The target is response regulator rcp1 from Pirellulaceae.

Target sequence: MMDETKSLRILLIEDAEFEAEVFQRALRSCDFAHSMVRVANGEDALSLLRRERGYEDAEMPHVVLLDLHLPKMSGRDVLQAIRSDASLAHLFVIVCSASEEPNDVKQCYQASANAYITKPLGIVALREMMNKLGDFLLTVATLPPR

Starting binder sequence: SRKEKFIELLKKHPDIIFSDDSLDELIEIAKKNGDEELAKEVEKLYDIPIDKKADHLIEVAKKLSKSSADRLAHMPQVIVEEHEEREKQ

A model of the two together, with the target as the first chain:
Amino acid sequence: MMDETKSLRILLIEDAEFEAEVFQRALRSCDFAHSMVRVANGEDALSLLRRERGYEDAEMPHVVLLDLHLPKMSGRDVLQAIRSDASLAHLFVIVCSASEEPNDVKQCYQASANAYITKPLGIVALREMMNKLGDFLLTVATLPPR
Amino acid sequence: SRKEKFIELLKKHPDIIFSDDSLDELIEIAKKNGDEELAKEVEKLYDIPIDKKADHLIEVAKKLSKSSADRLAHMPQVIVEEHEEREKQ
């Protein structure tokens, strides 16, 4: 239960400070061990994943939570960059979007997202969603190697 | 759905969400995130009668850019959650 190898390392790619704060508050009270790093744009996300430009000591995440609506480099562009890089192509990427549109969901899976989550409203519902995700990733799934 | 819950929340808690303090906070959050479009639309609510504010904001949400609409969708729920937390203390 308190095994360090059972701590979920999360990379949140989200440009809005308010949205990031909602995630932070929700995760603070979750039932699973975790660490979260937030980046506000796709360039910083890729620099972190490639351990460049000030991110040389970054730990690889177990899961990437990717918002589709990012400045300049869209979430779709970030996903494509991850999947095109052989050293990153294995990463577990969950698209987190407000959109419930079936075509948006389909396009993300066609771009090889591992999952698509419709963002719930508020801290309580997000905490409940993150508890389910953490339970699946830490007790059911086999986490990718570092 | 997220849209249905957003609408339900606005109509269930208008006195909390549309209080002057809450509107001021919504405007501050929008400006902090650089979302001038959202800030301007929330500012217009001061001039709208309380019983019409929910319908107006619902119509605004349909016209906002996707990123602005996403930010707006969370704000009322967080405001209500924070209000409920203060009442427990």

All structures and binding effects here are predictions from computer models, not measurements.

## Variant 1

Is His74Met, in binder helix 6, beneficial, detrimental or neutral? It is predicted to be highly beneficial, and this variant becomes the incumbent, the design to build on.

Histidine hydrogen-bonds to target Glu19 and the Gly122 backbone. Methionine gives up those bonds, keeps the packing against target Phe18, Glu19 and Leu121, and reaches Val22. A flexible, nonpolar chain probably fits this largely hydrophobic patch better.

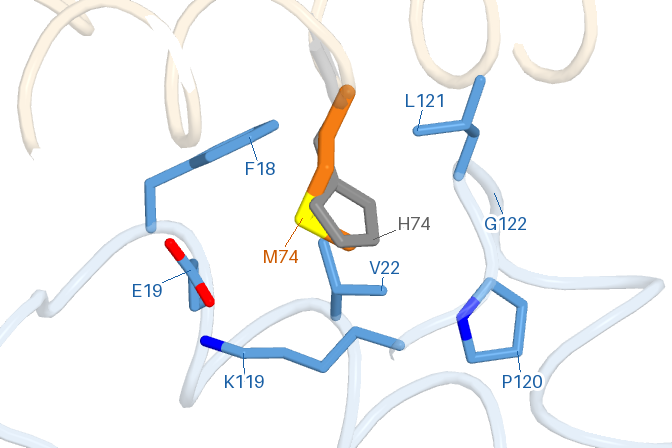
His74Met (old side chain gray, new orange), with target residues including Phe18, Glu19, Val22 and Leu121 in blue. Throughout, dashed lines are the polar contacts of just the one model drawn; the text goes by what most predictions agree on, which may be fewer bonds.

## Variant 2

Which way does Gln77Gly shift affinity? Sharply downward, by prediction.

Binder Gln77 rests against target Leu121 and Gly122, whereas glycine makes no lasting contact. Besides removing that packing, glycine may loosen helix 6.

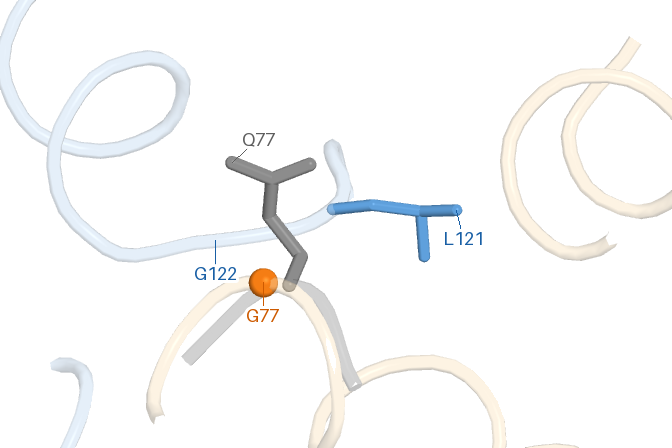
Gln77Gly beside target Leu121 and Gly122.

## Variant 3

Does Arg71Glu/Met75Glu/Glu81Gln damage binding? It does; predicted binding suffers badly.

In the incumbent's helix 6, Arg71 touches target Ala16 and Glu19, Met75 meets target Phe18, and Glu81 hydrogen-bonds to the backbone of target Ile123 and Val124. The variant cannot be placed reliably. New negative charges near acidic and aromatic target residues may hurt, but no single substitution can be blamed.

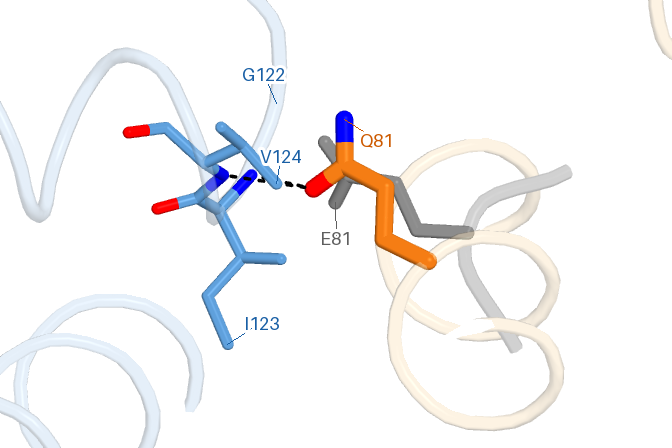
Glu81Gln beside target Gly122, Ile123 and Val124.

## Variant 4

Is Met74Leu/Glu81Ser beneficial, detrimental or neutral? Strongly detrimental, as modelled.

No dependable binding geometry emerges. Serine is probably too short to reach the target backbone as binder Glu81 does, and branched leucine may fit methionine's site poorly, but the effects cannot be separated.

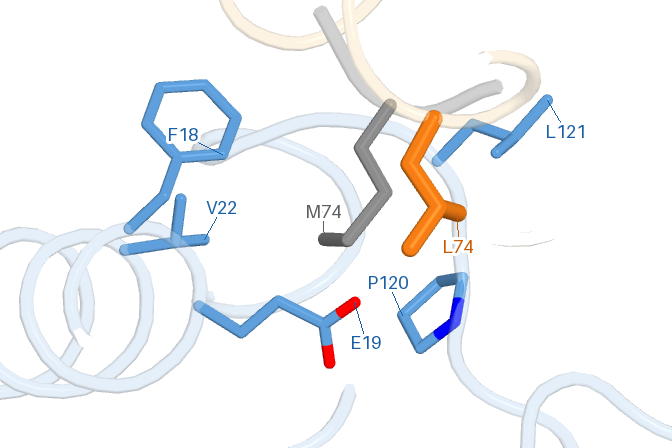
Met74Leu among target Phe18, Glu19, Val22 and Leu121.

## Variant 5

In which direction does Val78Ser move affinity? Downward; a large drop is expected.

Binder Val78, in helix 6, lies against target Phe18 and Ile123. With serine, the binder's placement becomes uncertain, suggesting that these hydrophobic neighbors need a nonpolar partner.

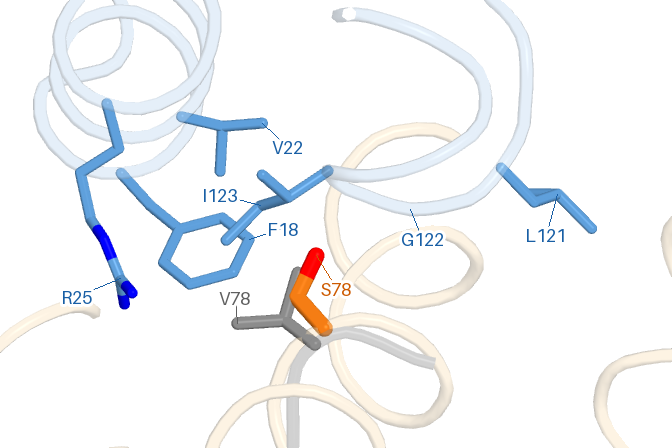
Val78Ser near target Phe18, Val22 and Ile123.

## Variant 6

Does Glu43Leu harm binding? It does, and the computed loss is large.

Glu43, in binder helix 4, has no stable contact with the target, yet the variant yields no convincing complex. The contacts do not explain this.

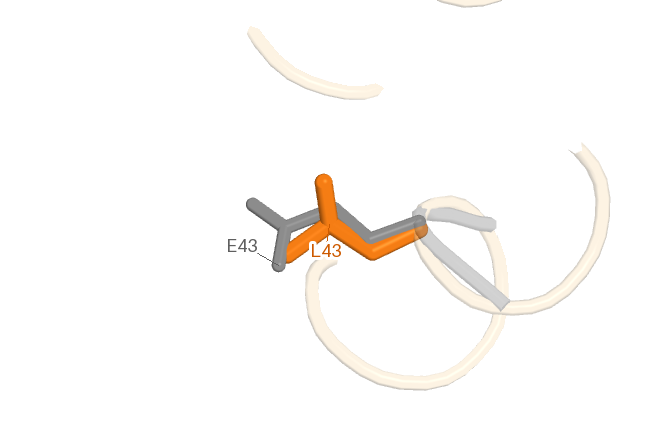
Glu43Leu overlaid on the incumbent's pose, with no target residue near enough to draw.

## Variant 7

Is Ala73Phe/Gln77His beneficial, detrimental or neutral? About neutral in the prediction, so the incumbent stays.

Binder residue 73 only grazes target Leu121, before and after. Histidine at 77 loses target Gly122 but, unlike glycine, still leans on Leu121, which may be the contact that matters more.

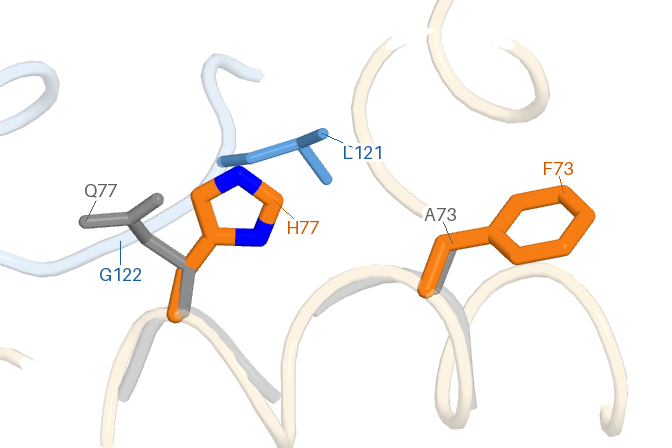
Ala73Phe/Gln77His beside target Leu121 and Gly122.

## Variant 8

Which way does Met74Arg/Glu82Arg push affinity? Downward; predicted affinity drops.

Binder Arg74 gains a salt bridge to target Glu19 and hydrogen bonds to the Lys119 and Pro120 backbone, but leaves Phe18 and Val22. Binder residue 82 trades its salt bridge with target Arg25 for one with Glu21. The new polar contacts may not repay the lost hydrophobic packing.

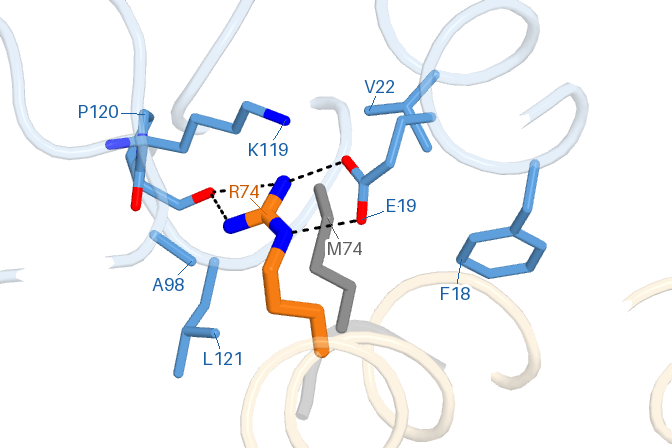
Met74Arg among target Phe18, Glu19, Val22, Lys119 and Pro120.

## Variant 9

Does Phe6Leu/Asn33Glu/Met74Phe damage binding? It does; modelled binding suffers greatly.

Binder Leu6 loses a faint touch on target Leu121. In helix 3, binder Glu33 keeps asparagine's bonds to the target's Glu17 and Phe18 backbone and adds packing. Binder Phe74 keeps methionine's partners, while nearby Val78 shifts from target Ile123 to Val22. The rigid ring may disturb the fit, though it is not tested alone.

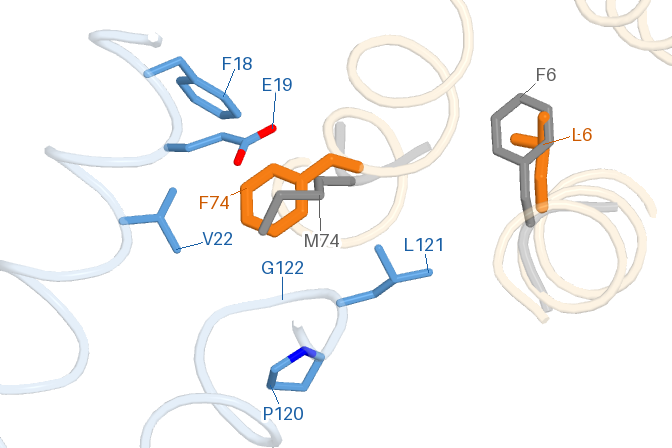
Met74Phe and Phe6Leu with target Phe18, Glu19, Val22 and Leu121.

## Variant 10

Is Asp70Gln/Met75Leu beneficial, detrimental or neutral? It is computed to be severely detrimental.

These helix 6 positions still meet target Ala98 and Phe18, respectively. Elsewhere, binder Val78 leaves target Ile123, and the backbone of binder Arg2 loses its hydrogen bond to target Glu100. Such modest changes do not clearly explain so large a decline.

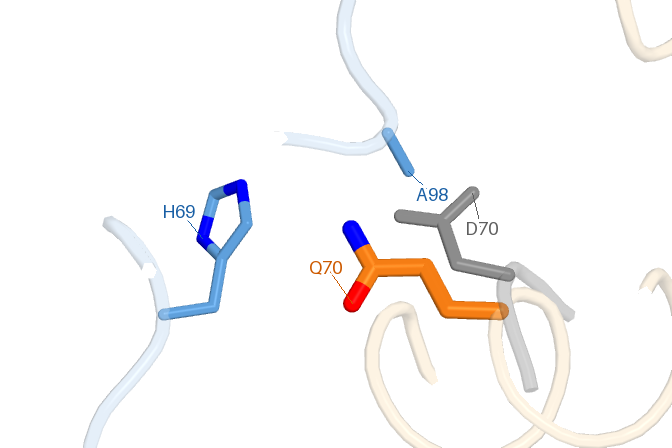
Asp70Gln beside target His69 and Ala98.

## Variant 11

In which direction does Arg2Glu/Asp70Ser/Glu81Ser shift affinity? Steeply downward, by prediction.

Arg2, in binder helix 1, lies against target Ala98 and Leu121 and hydrogen-bonds to the Lys119 backbone. Reversing its charge while shortening binder Asp70 and Glu81 probably removes several supports together, and no reliable complex is found.

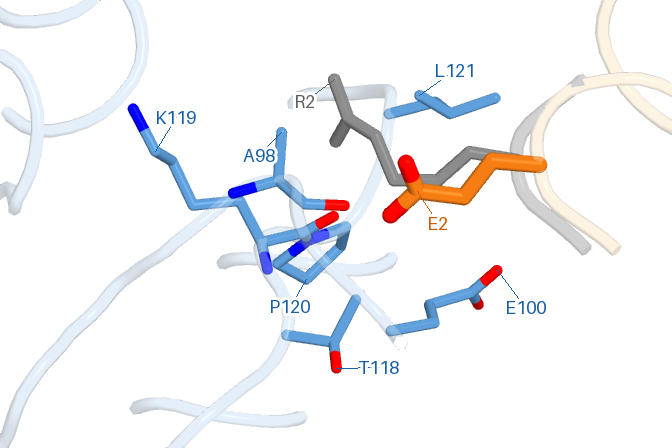
Arg2Glu overlaid on the incumbent's pose, near target Ala98, Glu100, Lys119 and Leu121.

## Variant 12

Does Asn33Phe/Ala73Tyr hurt binding? It does; much weaker binding is expected.

Binder Phe33 touches target Ala16, Phe18 and Glu19 but cannot make asparagine's hydrogen bonds, while binder Tyr73 merely brushes target Leu121. Binder Met74 and Met75 also lose target Leu121 and Phe18, respectively. Replacing a polar anchor with a bulky ring may unsettle the neighboring packing.

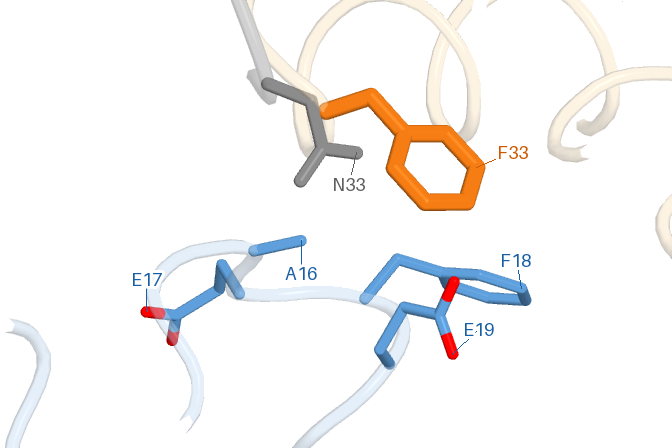
Asn33Phe beside target Ala16, Glu17, Phe18 and Glu19.

## Variant 13

Is Phe6Asn/Glu81Arg beneficial, detrimental or neutral? Very detrimental, as modelled.

The variant has no well-defined position on the target. Binder Glu81 meets target Ile123 and Val124 at the start of a helix, where exposed backbone NH groups generally favor an acid over arginine. That mismatch is a plausible cause, although removing the binder's Phe6 ring may contribute.

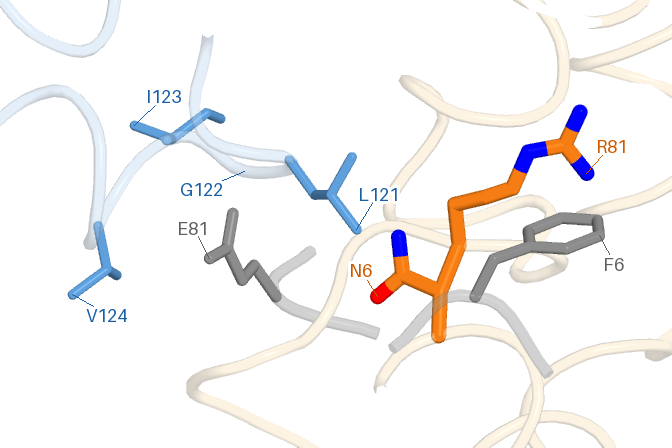
Phe6Asn/Glu81Arg overlaid on the incumbent's pose, with target Leu121 through Val124.

## Variant 14

Which way does Glu25Arg/Asn33Asp move affinity? Upward; predicted affinity rises, and both substitutions join Met74 in the new incumbent.

Binder residue 25, in helix 3, previously had no steady partner and now forms a salt bridge with target Glu21, despite lying near the target's own Arg25. Binder Asp33 keeps the bonds to the target's Glu17 and Phe18 backbone and adds packing on Ala16 and Glu17; its charge may suit this helix start. Either substitution could account for the gain, which comes even though binder Arg2 loses its bond to target Glu100.

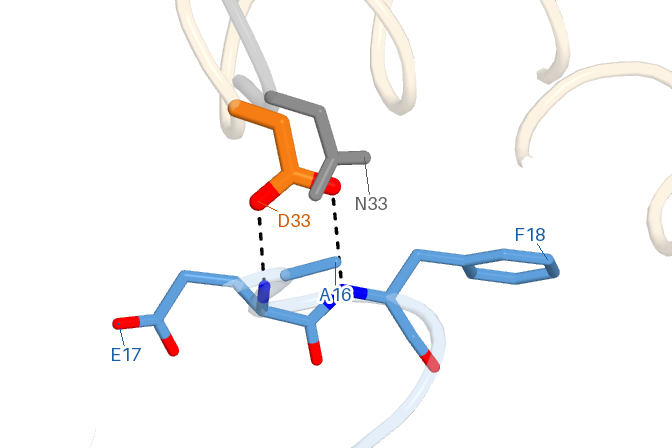
Asn33Asp beside target Ala16, Glu17 and Phe18.

## Variant 15

Does Lys66Pro damage binding? It doesn't; computed binding is about the same, and the incumbent is retained.

Proline in helix 6 keeps little of lysine's contact with target His69, and binder Arg25 loses its salt bridge. A new hydrogen bond from binder Asp70 to target His69 may compensate.

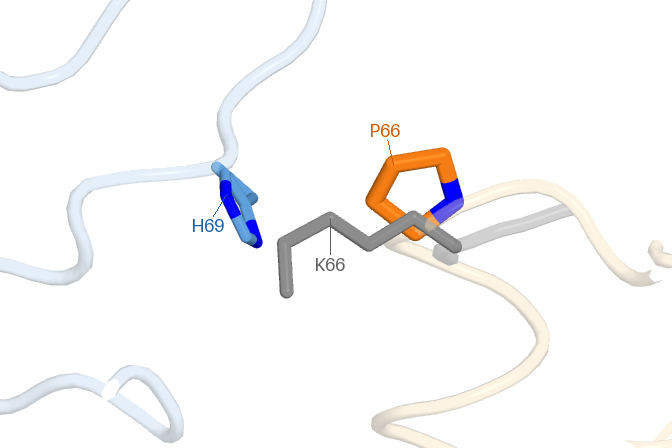
Lys66Pro beside target His69.

## Variant 16

Is Met74Tyr beneficial, detrimental or neutral? It is predicted to be highly detrimental.

Tyrosine keeps target Leu121 but exchanges Phe18 and Val22 for Glu19 and Lys119. Made alone, this substitution strengthens the inference that methionine's hydrophobic fit matters.

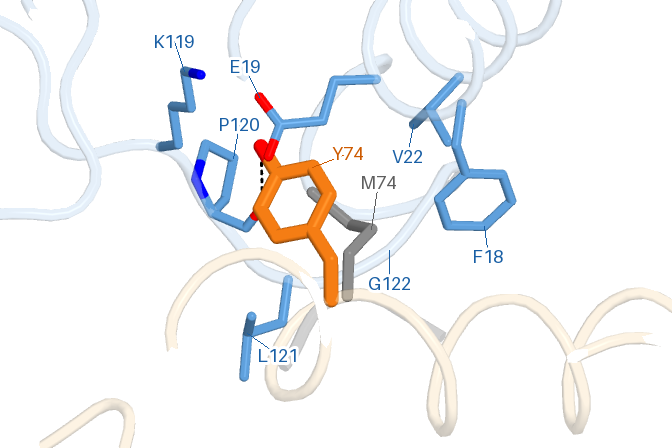
Met74Tyr among target Phe18, Glu19, Val22, Lys119 and Leu121.

## Variant 17

In which direction does Ser1Asn shift affinity? Downward; affinity is expected to fall.

At the binder's N-terminus, both side chains only skim target Glu100, so the contacts offer no explanation.

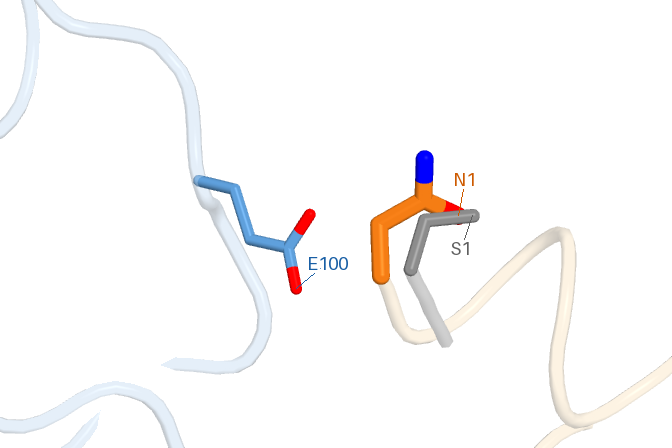
Ser1Asn beside target Glu100.

## Variant 18

Does Lys32Arg/Lys53Arg/Ser67Lys harm binding? It doesn't; modelled binding improves, and this variant becomes the incumbent.

Binder Arg32 still touches target Glu17 and adds a salt bridge to Glu21. Where serine had no lasting contact, binder Lys67 pairs with target Asp15 and hydrogen-bonds to the His69 backbone. Binder Arg53, in helix 5, stays off the interface, and Arg2 regains its bond to target Glu100. Matching the target's acids probably helps, though no substitution is isolated.

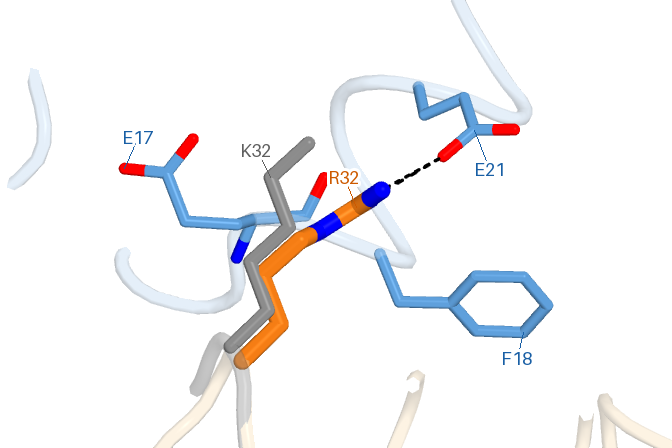
Lys32Arg beside target Glu17, Phe18 and Glu21.

## Variant 19

Is Phe6Leu beneficial, detrimental or neutral? Detrimental by prediction, so phenylalanine stays.

Leucine in binder helix 1 loses the ring's glancing contact with target Leu121. That contact is so light that the ring may also matter for the binder's own packing.

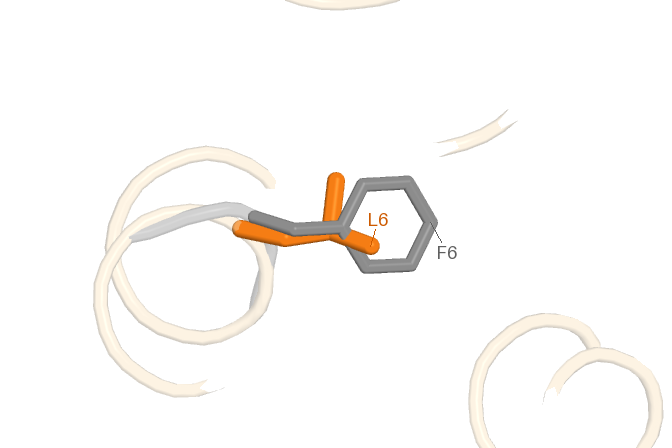
Phe6Leu, with no target residue near enough to draw.

## What the predictions favor

The best design is variant 18, which carries Glu25Arg/Lys32Arg/Asn33Asp/Lys53Arg/Ser67Lys/His74Met and is predicted to bind far better than the start.

Final binder sequence: SRKEKFIELLKKHPDIIFSDDSLDRLIEIAKRDGDEELAKEVEKLYDIPIDKRADHLIEVAKKLSKKSADRLAMMPQVIVEEHEEREKQ

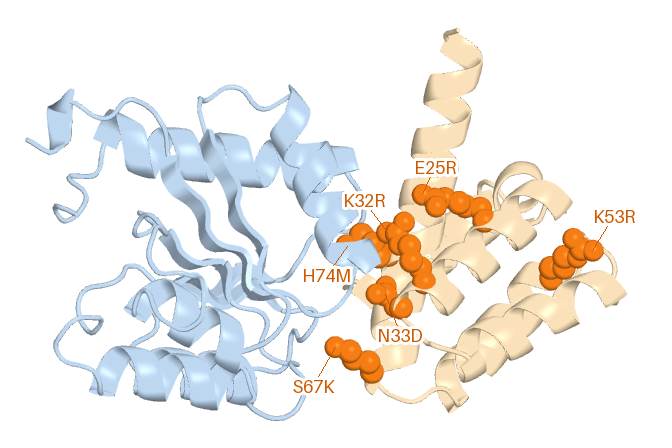
The final complex, with the target pale blue, the binder pale orange and the substituted side chains as orange spheres.

The predictions favor nonpolar cover for target Phe18, Val22, Leu121 and Ile123. Binder Met74 and Val78 have the clearest support, with Ile29 and Met75 alongside, and position 77 appears to need a side chain that reaches target Leu121.

Around this patch, the favored design offers acidic Asp33 and Glu81 to the backbone at two target helix starts, and Arg2 to the target's Lys119 backbone. Binder Arg25, Arg32 and Lys67 meet the target's acidic Glu21 and Asp15, while binder Glu82 pairs with target Arg25. These polar preferences rest on combined substitutions and are less certain.

The changes to avoid are histidine or tyrosine at binder position 74, glycine at 77, serine at 78 and probably replacement of Glu81. Little contact does not make a position free to change, since substitutions at binder Ser1, Phe6 and Glu43 each weaken predicted binding.